# Designing a nanobody against an Rrf2 family regulator

The target is an Rrf2 family transcriptional regulator from Chloroflexota, possibly a single domain of the protein. The site is a surface of helices and adjoining loops, approached by a 120-residue nanobody.

Target sequence: MHVPIKVDYAVRALVDISMNSPTGGFVRAADTAERTSIPKAYLAQVLHSLRKAGFVTSTRGPNGGHALALEASSIKLSQIMALLDTSDSLVQCLGDSQSCCQLPSCAQRYVWQNVEQAVYGVLDAVSIADLSRQTLSIRPDAAATYSARKVATG

Starting nanobody: QVQLQESGGGLVQAGGSLRLSCAASGSSIKDRPMGWYRQAPGKQRELLASILARDILVYADSVKDRFTISRDNAKNTVYLQINSLKPEDTAVYYCNSLYSDDGDESIDYWGQGTQVTVSS

Folding the sequences together gives this model.
């Protein structure tokens, strides 16, 4: 199993918006792209997907941008993975031409199901709020630093 | 191309319940991110509830404790149970897909919806 790049970028964007919009203000996509090192065009696609799925709200205009549509503590990594990773389970049918896809009797299938369940269990226990708090714990001035750089004369 | 047909709406008194159905045809909805929306007169369409891959659920805060989304893969149908209805829940209810990798999927395609009217 690997984390699709779109899931990685979506999580980066949500954490960035959470950290840089704690008072309900909107965060500009260009600022998020710069802080997260996500290509601008790809970030637009990610934000579009997140908006359609109700994780982000958007407003146009000079004071526009993006904000979380749900409480950051309610947005779990499992949800983002389940939205943007549309691939099948870890293992598709093991032998498509052999009729050996008697999958209920295949011991290997139970191992991969347990692995997938364990992964989602971990992802379900972590919210955007948790990641934002952990980021601030590592770098206590992360949000203030970004805001100071943003408003500095330059 | 997936085609979606909403049903199950009607007139109900405040405090009542309805179960809305979204029957899909043309493609399987198994593991597809699907959502229920509503649109009241003069307002924008809003997302209420989503069922994602592996049946992971997401609810808007406004309906979190009153609405339940579910999916029956054998019937290729998504349901929305709407309980403790209030007059402000009066709207046309729609279902749709939330995401597609293929780009030209008909996720901008909207059916006629199903009318829910809640009397006080």
């Amino acid at each position: 199993m690997h984390v699709p790049i779109k899931v990685d970028y979506a999580v980066r964007a949500l954490v960035d918006i959470s950290m840089n919009s704690p008072t309900g203000g909107f965060v500009r996509a260009a600022d998020t792209a710069e802080r997260t090192s996500i290509p601008k065009a790809y970030l637009a696609q990610v934000l579009h997907s997140l908006r359609k799925a109700g994780f982000v709200t958007s407003t146009r205009g000079p004071n526009g941008g993006h904000a979380l549509a749900l409480e950051a503590s309610s947005i779990k990594l499992s949800q983002i993975m389940a939205l943007l990773d549309t691939s099948d389970s870890l293992v598709q049918c093991l032998g498509d031409s052999q009729s050996c896809c008697q999958l209920p009797s295949c011991a290997q299938r139970y191992v991969w199901q347990n692995v997938e369940q364990a992964v989602y269990g971990v992802l379900d226990a972590v919210s955007i709020a948790d990641l934002s708090r952990q980021t601030l714990s590592i770098r206590p001035d992360a949000a203030a630093t970004y805001s100071a750089r943003k408003v500095a004369t330059g | 191309q997936v085609q979606l047909q909403e049903s199950g709406g009607g007139l109900v008194q405040a405090g009542g319940s309805l179960r809305l159905s979204c029957a899909a045809s043309g493609s399987s909805i198994k593991d597809r991110p699907m959502g229920w929306y509503r649109q009241a007169p003069g307002k924008q369409r809003e997302l209420l509830a989503s069922i994602l891959a592996r049946d992971i659920l997401v609810y808007a805060d406004s309906v979190k404790d009153r609405f339940t989304i579910s999916r029956d893969n054998a019937k290729n149908t998504v349901y929305l149970q709407i309980n403790s209805l209030k007059p402000e829940d009066t709207a046309v209810y729609y279902c749709n897909s939330l995401y597609s990798d293929d780009g030209d999927e008909s996720i901008d395609y909207w059916g006629q919806g199903t009318q829910v009217t809640v009397s006080s």

Numbering runs sequentially along each chain, without an antibody scheme. All structures and binding effects are computed, not measured, and may be mistaken.

Each variant is built on the running best, initially the starting nanobody, and compared with it. Substitutions are always in the binder.

## CDR2 and the helix around target Ala82

Q: Does the variant with leucine 52 to valine and isoleucine 56 to leucine retain, exceed or fall short of the binding of the running best?

A: It is predicted to fall short. In CDR2, Leu52 rests against target Gln79 and Ala82, while Ile56 covers Ser78, Ala82 and Tyr120. The binder now adopts a different pose, with Val52 keeping only Ala82 and Leu56 lying against Gln117 and Tyr120. Both replacements are hydrophobic, so shape probably matters here.

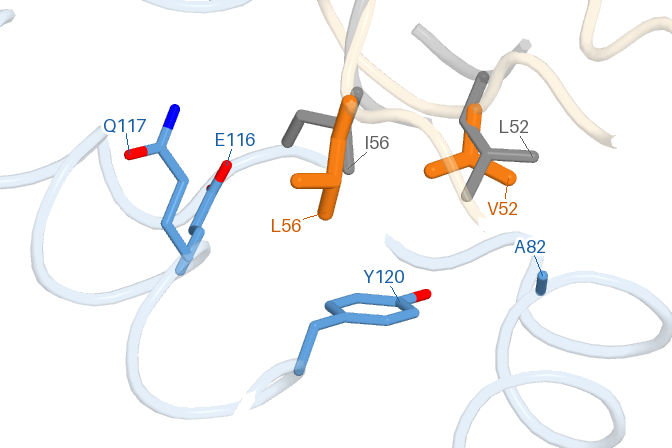
Leucine 52 to valine and isoleucine 56 to leucine near target Ala82, Glu116, Gln117 and Tyr120, with the old binder laid onto the new pose (old side chains gray, new orange, target blue). The close-ups each come from a single predicted structure, whose polar contacts are dashed; the discussion ignores those that don't recur across predictions.

Q: Do arginine 54 to tyrosine and valine 58 to serine make this a weaker binder?

A: Yes, far weaker in the prediction. Arg54 forms a salt bridge with target Glu116 and a hydrogen bond to Tyr120, and Val58 leans on Gln79. Tyrosine lacks the charge, and serine offers little nonpolar surface. The variant has no reliable pose, and either substitution could be responsible.

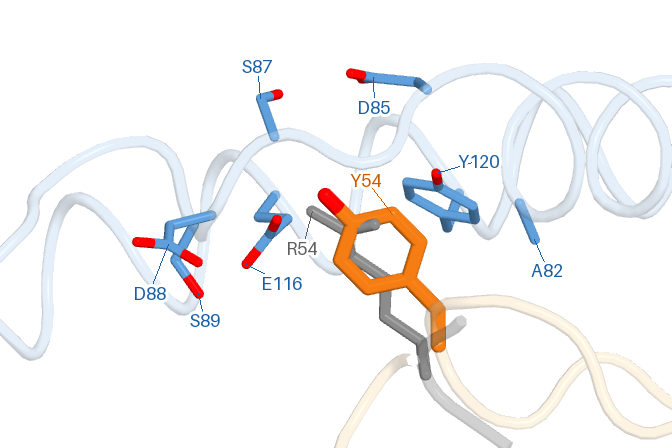
Arginine 54 to tyrosine, laid onto the earlier pose, near target Ala82, Glu116 and Tyr120.

Q: Does leucine 52 to tryptophan weaken binding?

A: Yes, the predicted loss is large. Leucine fits against target Gln79 and Ala82, whereas tryptophan yields no dependable pose. Its double ring is probably too bulky to lie against this helix.

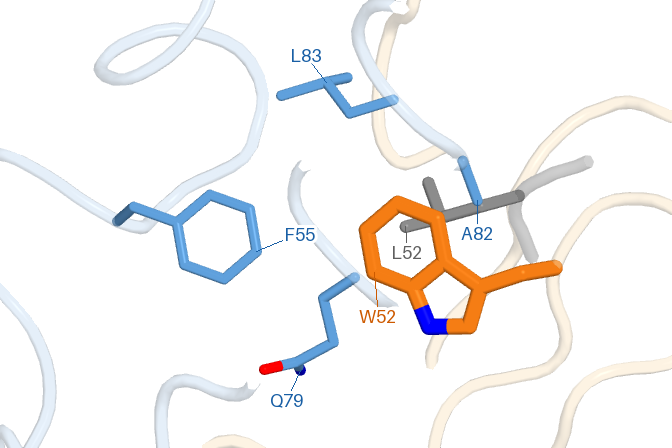
Leucine 52 to tryptophan beside target Phe55, Gln79, Ala82 and Leu83.

Q: Would you expect leucine 52 to glycine, with isoleucine 107 to threonine, to give a better or a worse binder?

A: A worse binder, as modelled. Gly52 gives up leucine's packing and only grazes target Ala82 and Leu83. In CDR3, Ile107 lies against target Lys52, which Thr107 hardly reaches. Binder Tyr99 also loses its hydrogen bond to Lys6 and its contact with Ser49. Trimming both side chains plausibly leaves the interface underfilled.

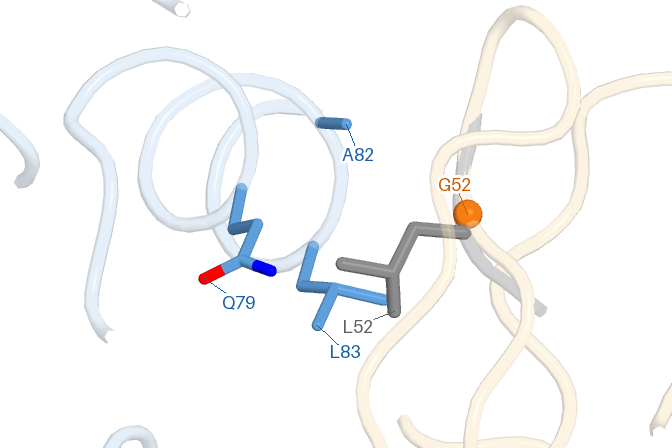
Leucine 52 to glycine beside target Gln79, Ala82 and Leu83.

Q: Does the isoleucine 56 to glutamine variant retain, exceed or fall short of the running best's binding?

A: Its predicted binding falls short. Gln56 still touches target Ser78 and Tyr120 and adds a hydrogen bond to Ser78, but loses isoleucine's contact with Ala82. The polar bond apparently does not repay the lost hydrophobic fit.

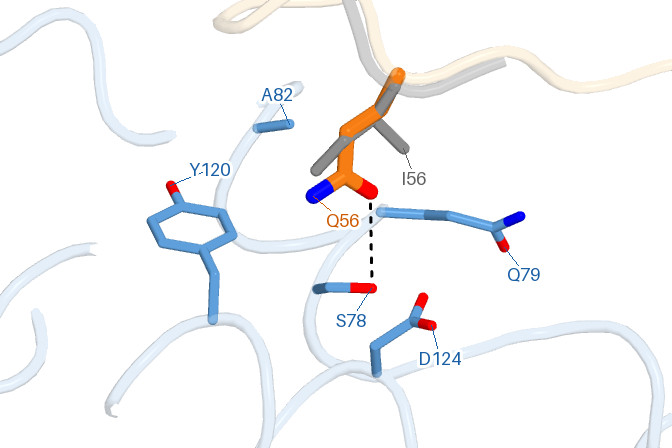
Isoleucine 56 to glutamine among target Ser78, Gln79, Ala82, Tyr120 and Asp124.

Q: Does leucine 57 to threonine make the nanobody a weaker binder?

A: No, a stronger one by prediction, and it becomes the running best. Leu57 in CDR2 has no steady target contact, while Thr57 hydrogen-bonds through its backbone to target Gln79. Binder Tyr99 gains contact with Lys52 but loses its bond to Lys6. The hydrogen bonds from binder Tyr37 to the Lys52 backbone and from binder Ala53 to Ala82 also disappear. Threonine may help position the loop, though this mixed exchange does not fully explain the gain.

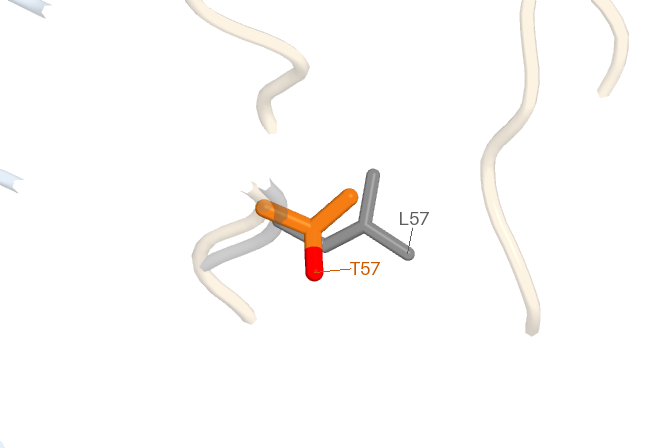
Leucine 57 to threonine, with no target residue close enough to be drawn.

Q: Do isoleucine 56 to glutamate and valine 58 to leucine weaken binding?

A: Yes, greatly, according to the prediction. Leu58 keeps valine's contacts with target Phe55 and Gln79. Glu56 trades isoleucine's broad packing for a hydrogen bond to Ser78 and sits near the like-charged Asp124. The pose shifts, and although binder Tyr37 and Tyr99 regain hydrogen bonds, the Arg54 salt bridge and Thr57 backbone bond break. Charge repulsion is a plausible contributor.

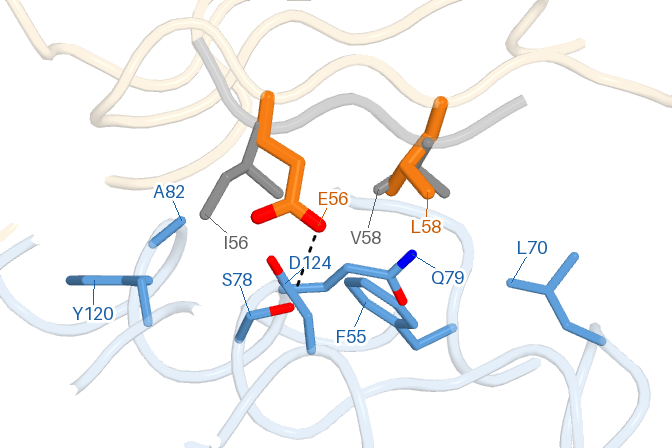
Isoleucine 56 to glutamate and valine 58 to leucine near target Phe55, Ser78, Gln79, Tyr120 and Asp124.

Q: Is the binder better or worse with arginine 54 to phenylalanine and valine 58 to isoleucine?

A: It is predicted to be much worse. Phenylalanine cannot reproduce arginine's salt bridge to target Glu116, and isoleucine adds bulk where valine meets Phe55 and Gln79. No trustworthy pose emerges. The lost charge looks the likelier cause, but it is not tested alone.

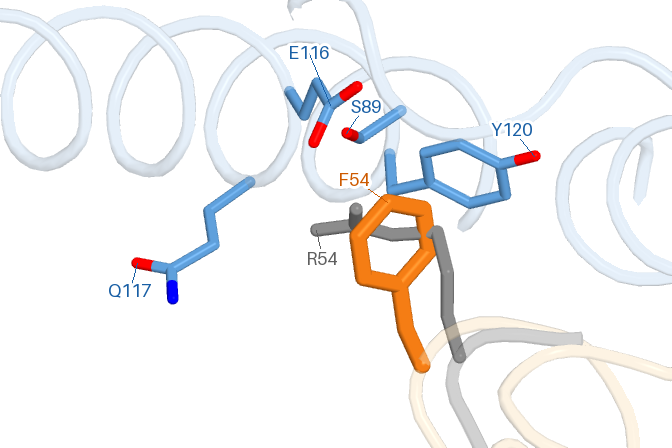
Arginine 54 to phenylalanine near target Ser89, Glu116, Gln117 and Tyr120.

## The loops around target Leu83

Q: With threonine 57 to serine and tyrosine 99 to threonine, does binding match, exceed or fall short of the running best?

A: Predicted binding about matches it, and the running best stays. Ser57 loses the backbone bond and merely brushes target Gln79. In CDR3, Tyr99 lies against Lys52 and Leu83 and bonds to the Leu83 backbone, whereas Thr99 scarcely meets Leu83. Binder Ile107 picks up contact with Lys52, perhaps compensating.

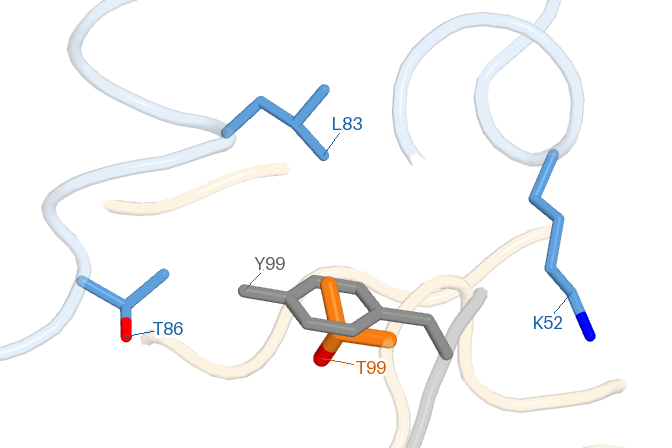
Tyrosine 99 to threonine near target Lys52, Leu83 and Thr86.

Q: Do proline 33 to arginine and isoleucine 107 to proline make a weaker binder?

A: No, a stronger one is predicted, and both substitutions carry forward. In the running best, Pro33 in CDR1 has no steady target contact. Arg33 rests on target Leu83 and hydrogen-bonds to the backbone of Ala82, Leu83 and Asp85. Backbone carbonyls at a helix end suit arginine's positive, hydrogen-donating tip. Position 107 makes no steady contact before or after, so Arg33 is the likelier, though unproven, source of the gain.

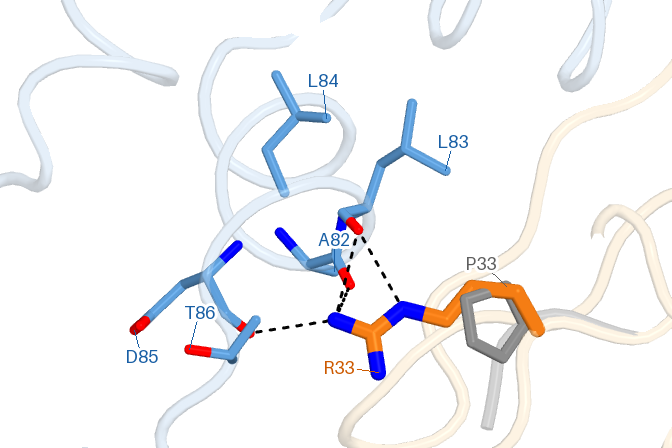
Proline 33 to arginine beside target Ala82, Leu83, Leu84, Asp85 and Thr86.

## The flanks, from target Tyr120 to Lys52

Q: Do arginine 54 to leucine and tyrosine 59 to tryptophan weaken binding?

A: Yes, the modelled weakening is large. Arg54 pairs with target Glu116 and lies on Tyr120, but uncharged Leu54 meets Gln79, Ala82 and Leu83 in a different pose. Trp59 in CDR2 loses tyrosine's faint contact with Leu70. The salt bridge may help hold the binder's orientation.

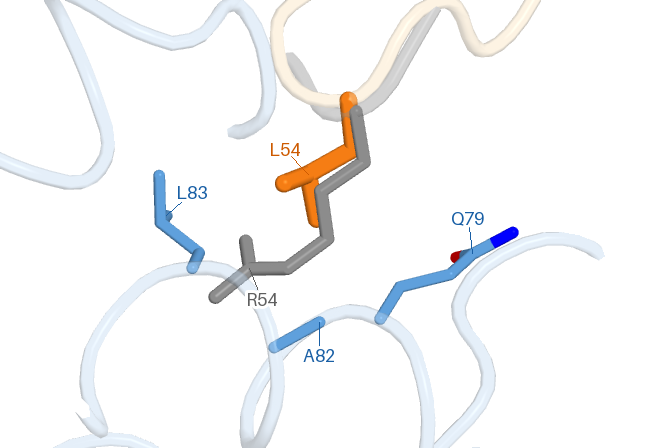
Arginine 54 to leucine near target Gln79, Ala82 and Leu83, with the old binder laid onto the new pose.

Q: Would isoleucine 56 to tryptophan, with tyrosine 99 to arginine, give a better or a worse binder?

A: A far worse one, as computed. Trp56 keeps target Tyr120 but loses Ser78, Gln79 and Ala82. Arg99 gives up tyrosine's contacts with Ser49, Lys52 and Leu83 and approaches the positive Lys6. The pose shifts, plausibly through both excess bulk and repulsion.

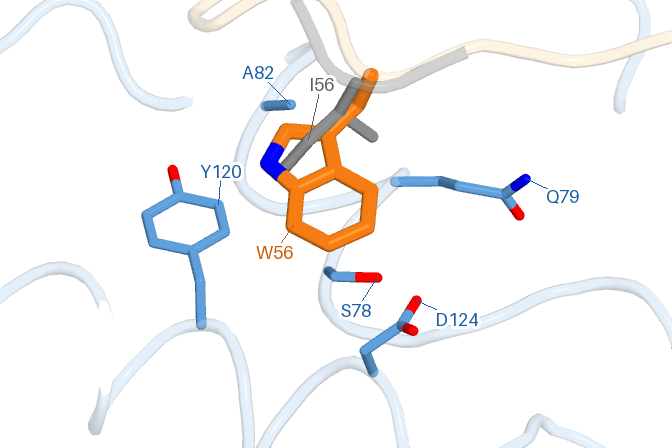
Isoleucine 56 to tryptophan near target Ser78, Gln79, Ala82, Tyr120 and Asp124.

Q: Does the variant with tyrosine 59 to glutamate and leucine 98 to arginine retain, exceed or fall short of the running best's binding?

A: It falls short in the prediction. Position 59 only skims target Leu70 either way. Leu98 in CDR3 covers target Ala53, while Arg98 lies against the like-charged Lys52. Binder Asp108 gains a salt bridge to that lysine, but the pose shifts, Arg33 loses its bonds to Ala82 and Asp85, and framework Leu47 leaves Ala53. A nonpolar residue seems to suit position 98 better.

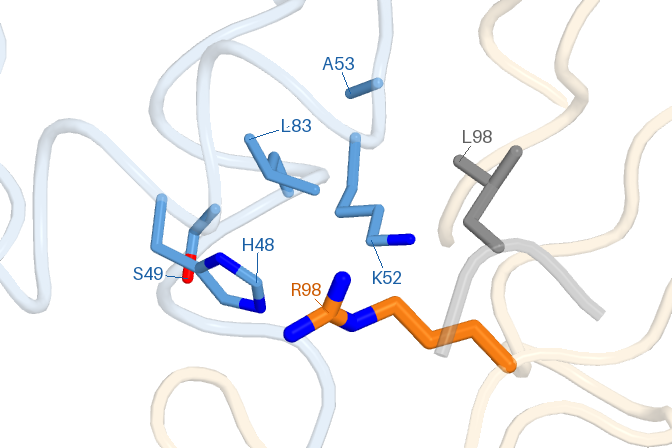
Leucine 98 to arginine near target His48, Ser49, Lys52, Ala53 and Leu83.

Q: Do serine 50 to alanine and tyrosine 99 to arginine make this a weaker binder?

A: Yes, it is expected to be weaker. Ala50 in CDR2 loses serine's light touch on target Ala53. Arg99 replaces tyrosine's packing with a positive charge near Lys52. Both Arg99 variants place it beside a target lysine, suggesting repulsion.

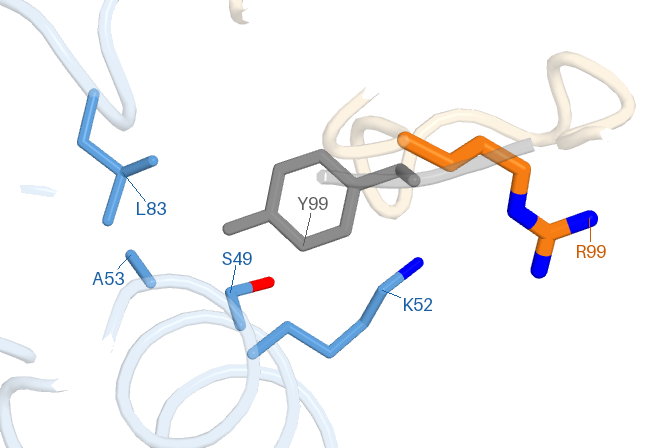
Tyrosine 99 to arginine near target Ser49, Lys52, Ala53 and Leu83.

Q: Do tyrosine 59 to tryptophan and tyrosine 99 to threonine weaken binding?

A: Yes, predicted binding drops. Trp59, like tyrosine, just grazes target Leu70. Thr99 loses Ser49 and Leu83 and hardly reaches Lys52. Since Thr99 was tolerated earlier, Trp59 or the changed background may matter, and the contacts do not settle which.

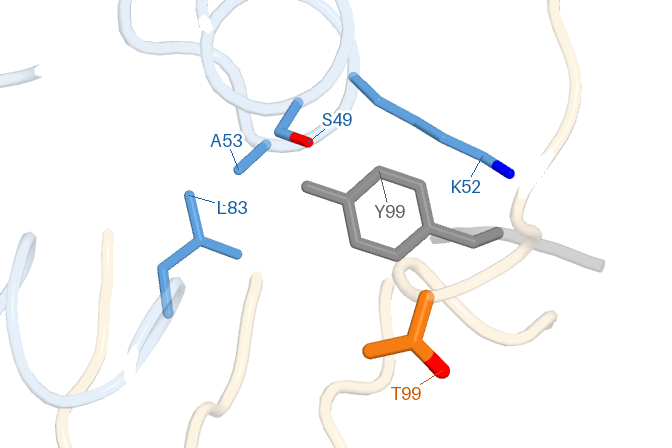
Tyrosine 99 to threonine near target Ser49, Lys52, Ala53 and Leu83.

Q: Is the binder better or worse with aspartate 31 to histidine and tyrosine 99 to aspartate?

A: Neither; predicted binding stays comparable, and the running best stands. Asp31 in CDR1 has no steady contact, while His31 touches and hydrogen-bonds to target Asp88. Asp99 loses all of tyrosine's steady contacts. A gain in one loop may offset a loss in the other.

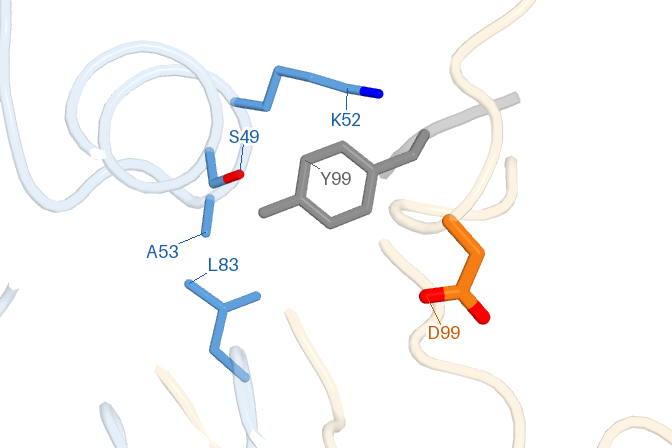
Tyrosine 99 to aspartate near target Ser49, Lys52, Ala53 and Leu83.

Q: With serine 50 to isoleucine and alanine 53 to proline, does binding match, exceed or fall short of the running best?

A: It is predicted to exceed it, and both substitutions are kept. Ile50, like serine, only brushes target Ala53. Binder Ala53 rests on target Ala82 and shares a backbone hydrogen bond with it, whereas Pro53 retains just a faint contact. The contacts do not explain the gain, though proline may stiffen CDR2 in a useful shape.

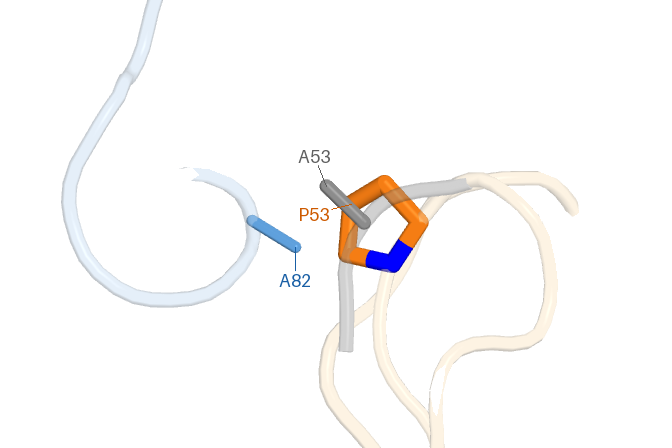
Alanine 53 to proline beside target Ala82.

## What the target asks of a binder

The best design overall carries Arg33, Ile50, Pro53, Thr57 and Pro107. It has a confidently modelled interface and is predicted to bind far better than the start.

Final nanobody: QVQLQESGGGLVQAGGSLRLSCAASGSSIKDRRMGWYRQAPGKQRELLAIILPRDITVYADSVKDRFTISRDNAKNTVYLQINSLKPEDTAVYYCNSLYSDDGDESPDYWGQGTQVTVSS

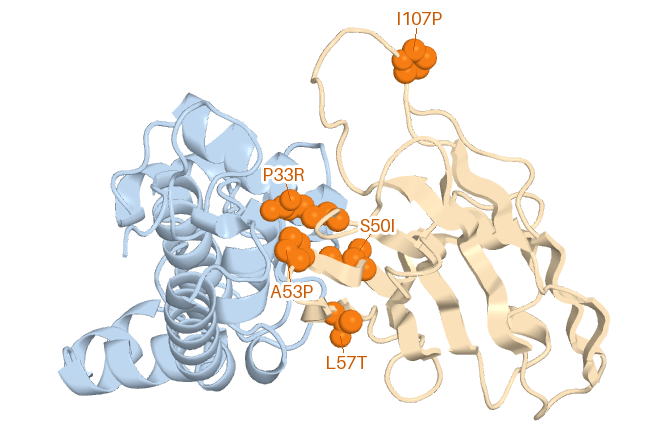
The final complex, with the target pale blue, the binder pale orange and side chains that differ from the start as orange spheres.

The predictions favor a closely fitted, medium-sized hydrophobic core on the helix bearing target Ser78, Gln79, Ala82 and Leu83. Binder Leu52 and Ile56 supply it, with Val58 alongside at target Phe55 and Gln79. Every variant altering position 52 or 56 fares worse.

They also favor two arginines: Arg33 for the backbone of target Ala82, Leu83 and Asp85, and Arg54 for Glu116 and Tyr120, although Arg54 is never replaced alone. Thr57 adds a backbone bond to Gln79, and nonpolar Leu47 and Leu98 cover target Ala53. Tyr99 spans target Ser49, Lys52 and Leu83, but is replaceable in some combinations.

The predictions argue against tryptophan at binder position 52 or 56, trimming Leu52, and removing the charge at 54. They also disfavor a polar or acidic side chain at 56, near target Asp124, and positive charge at 98 or 99, near the target's lysines.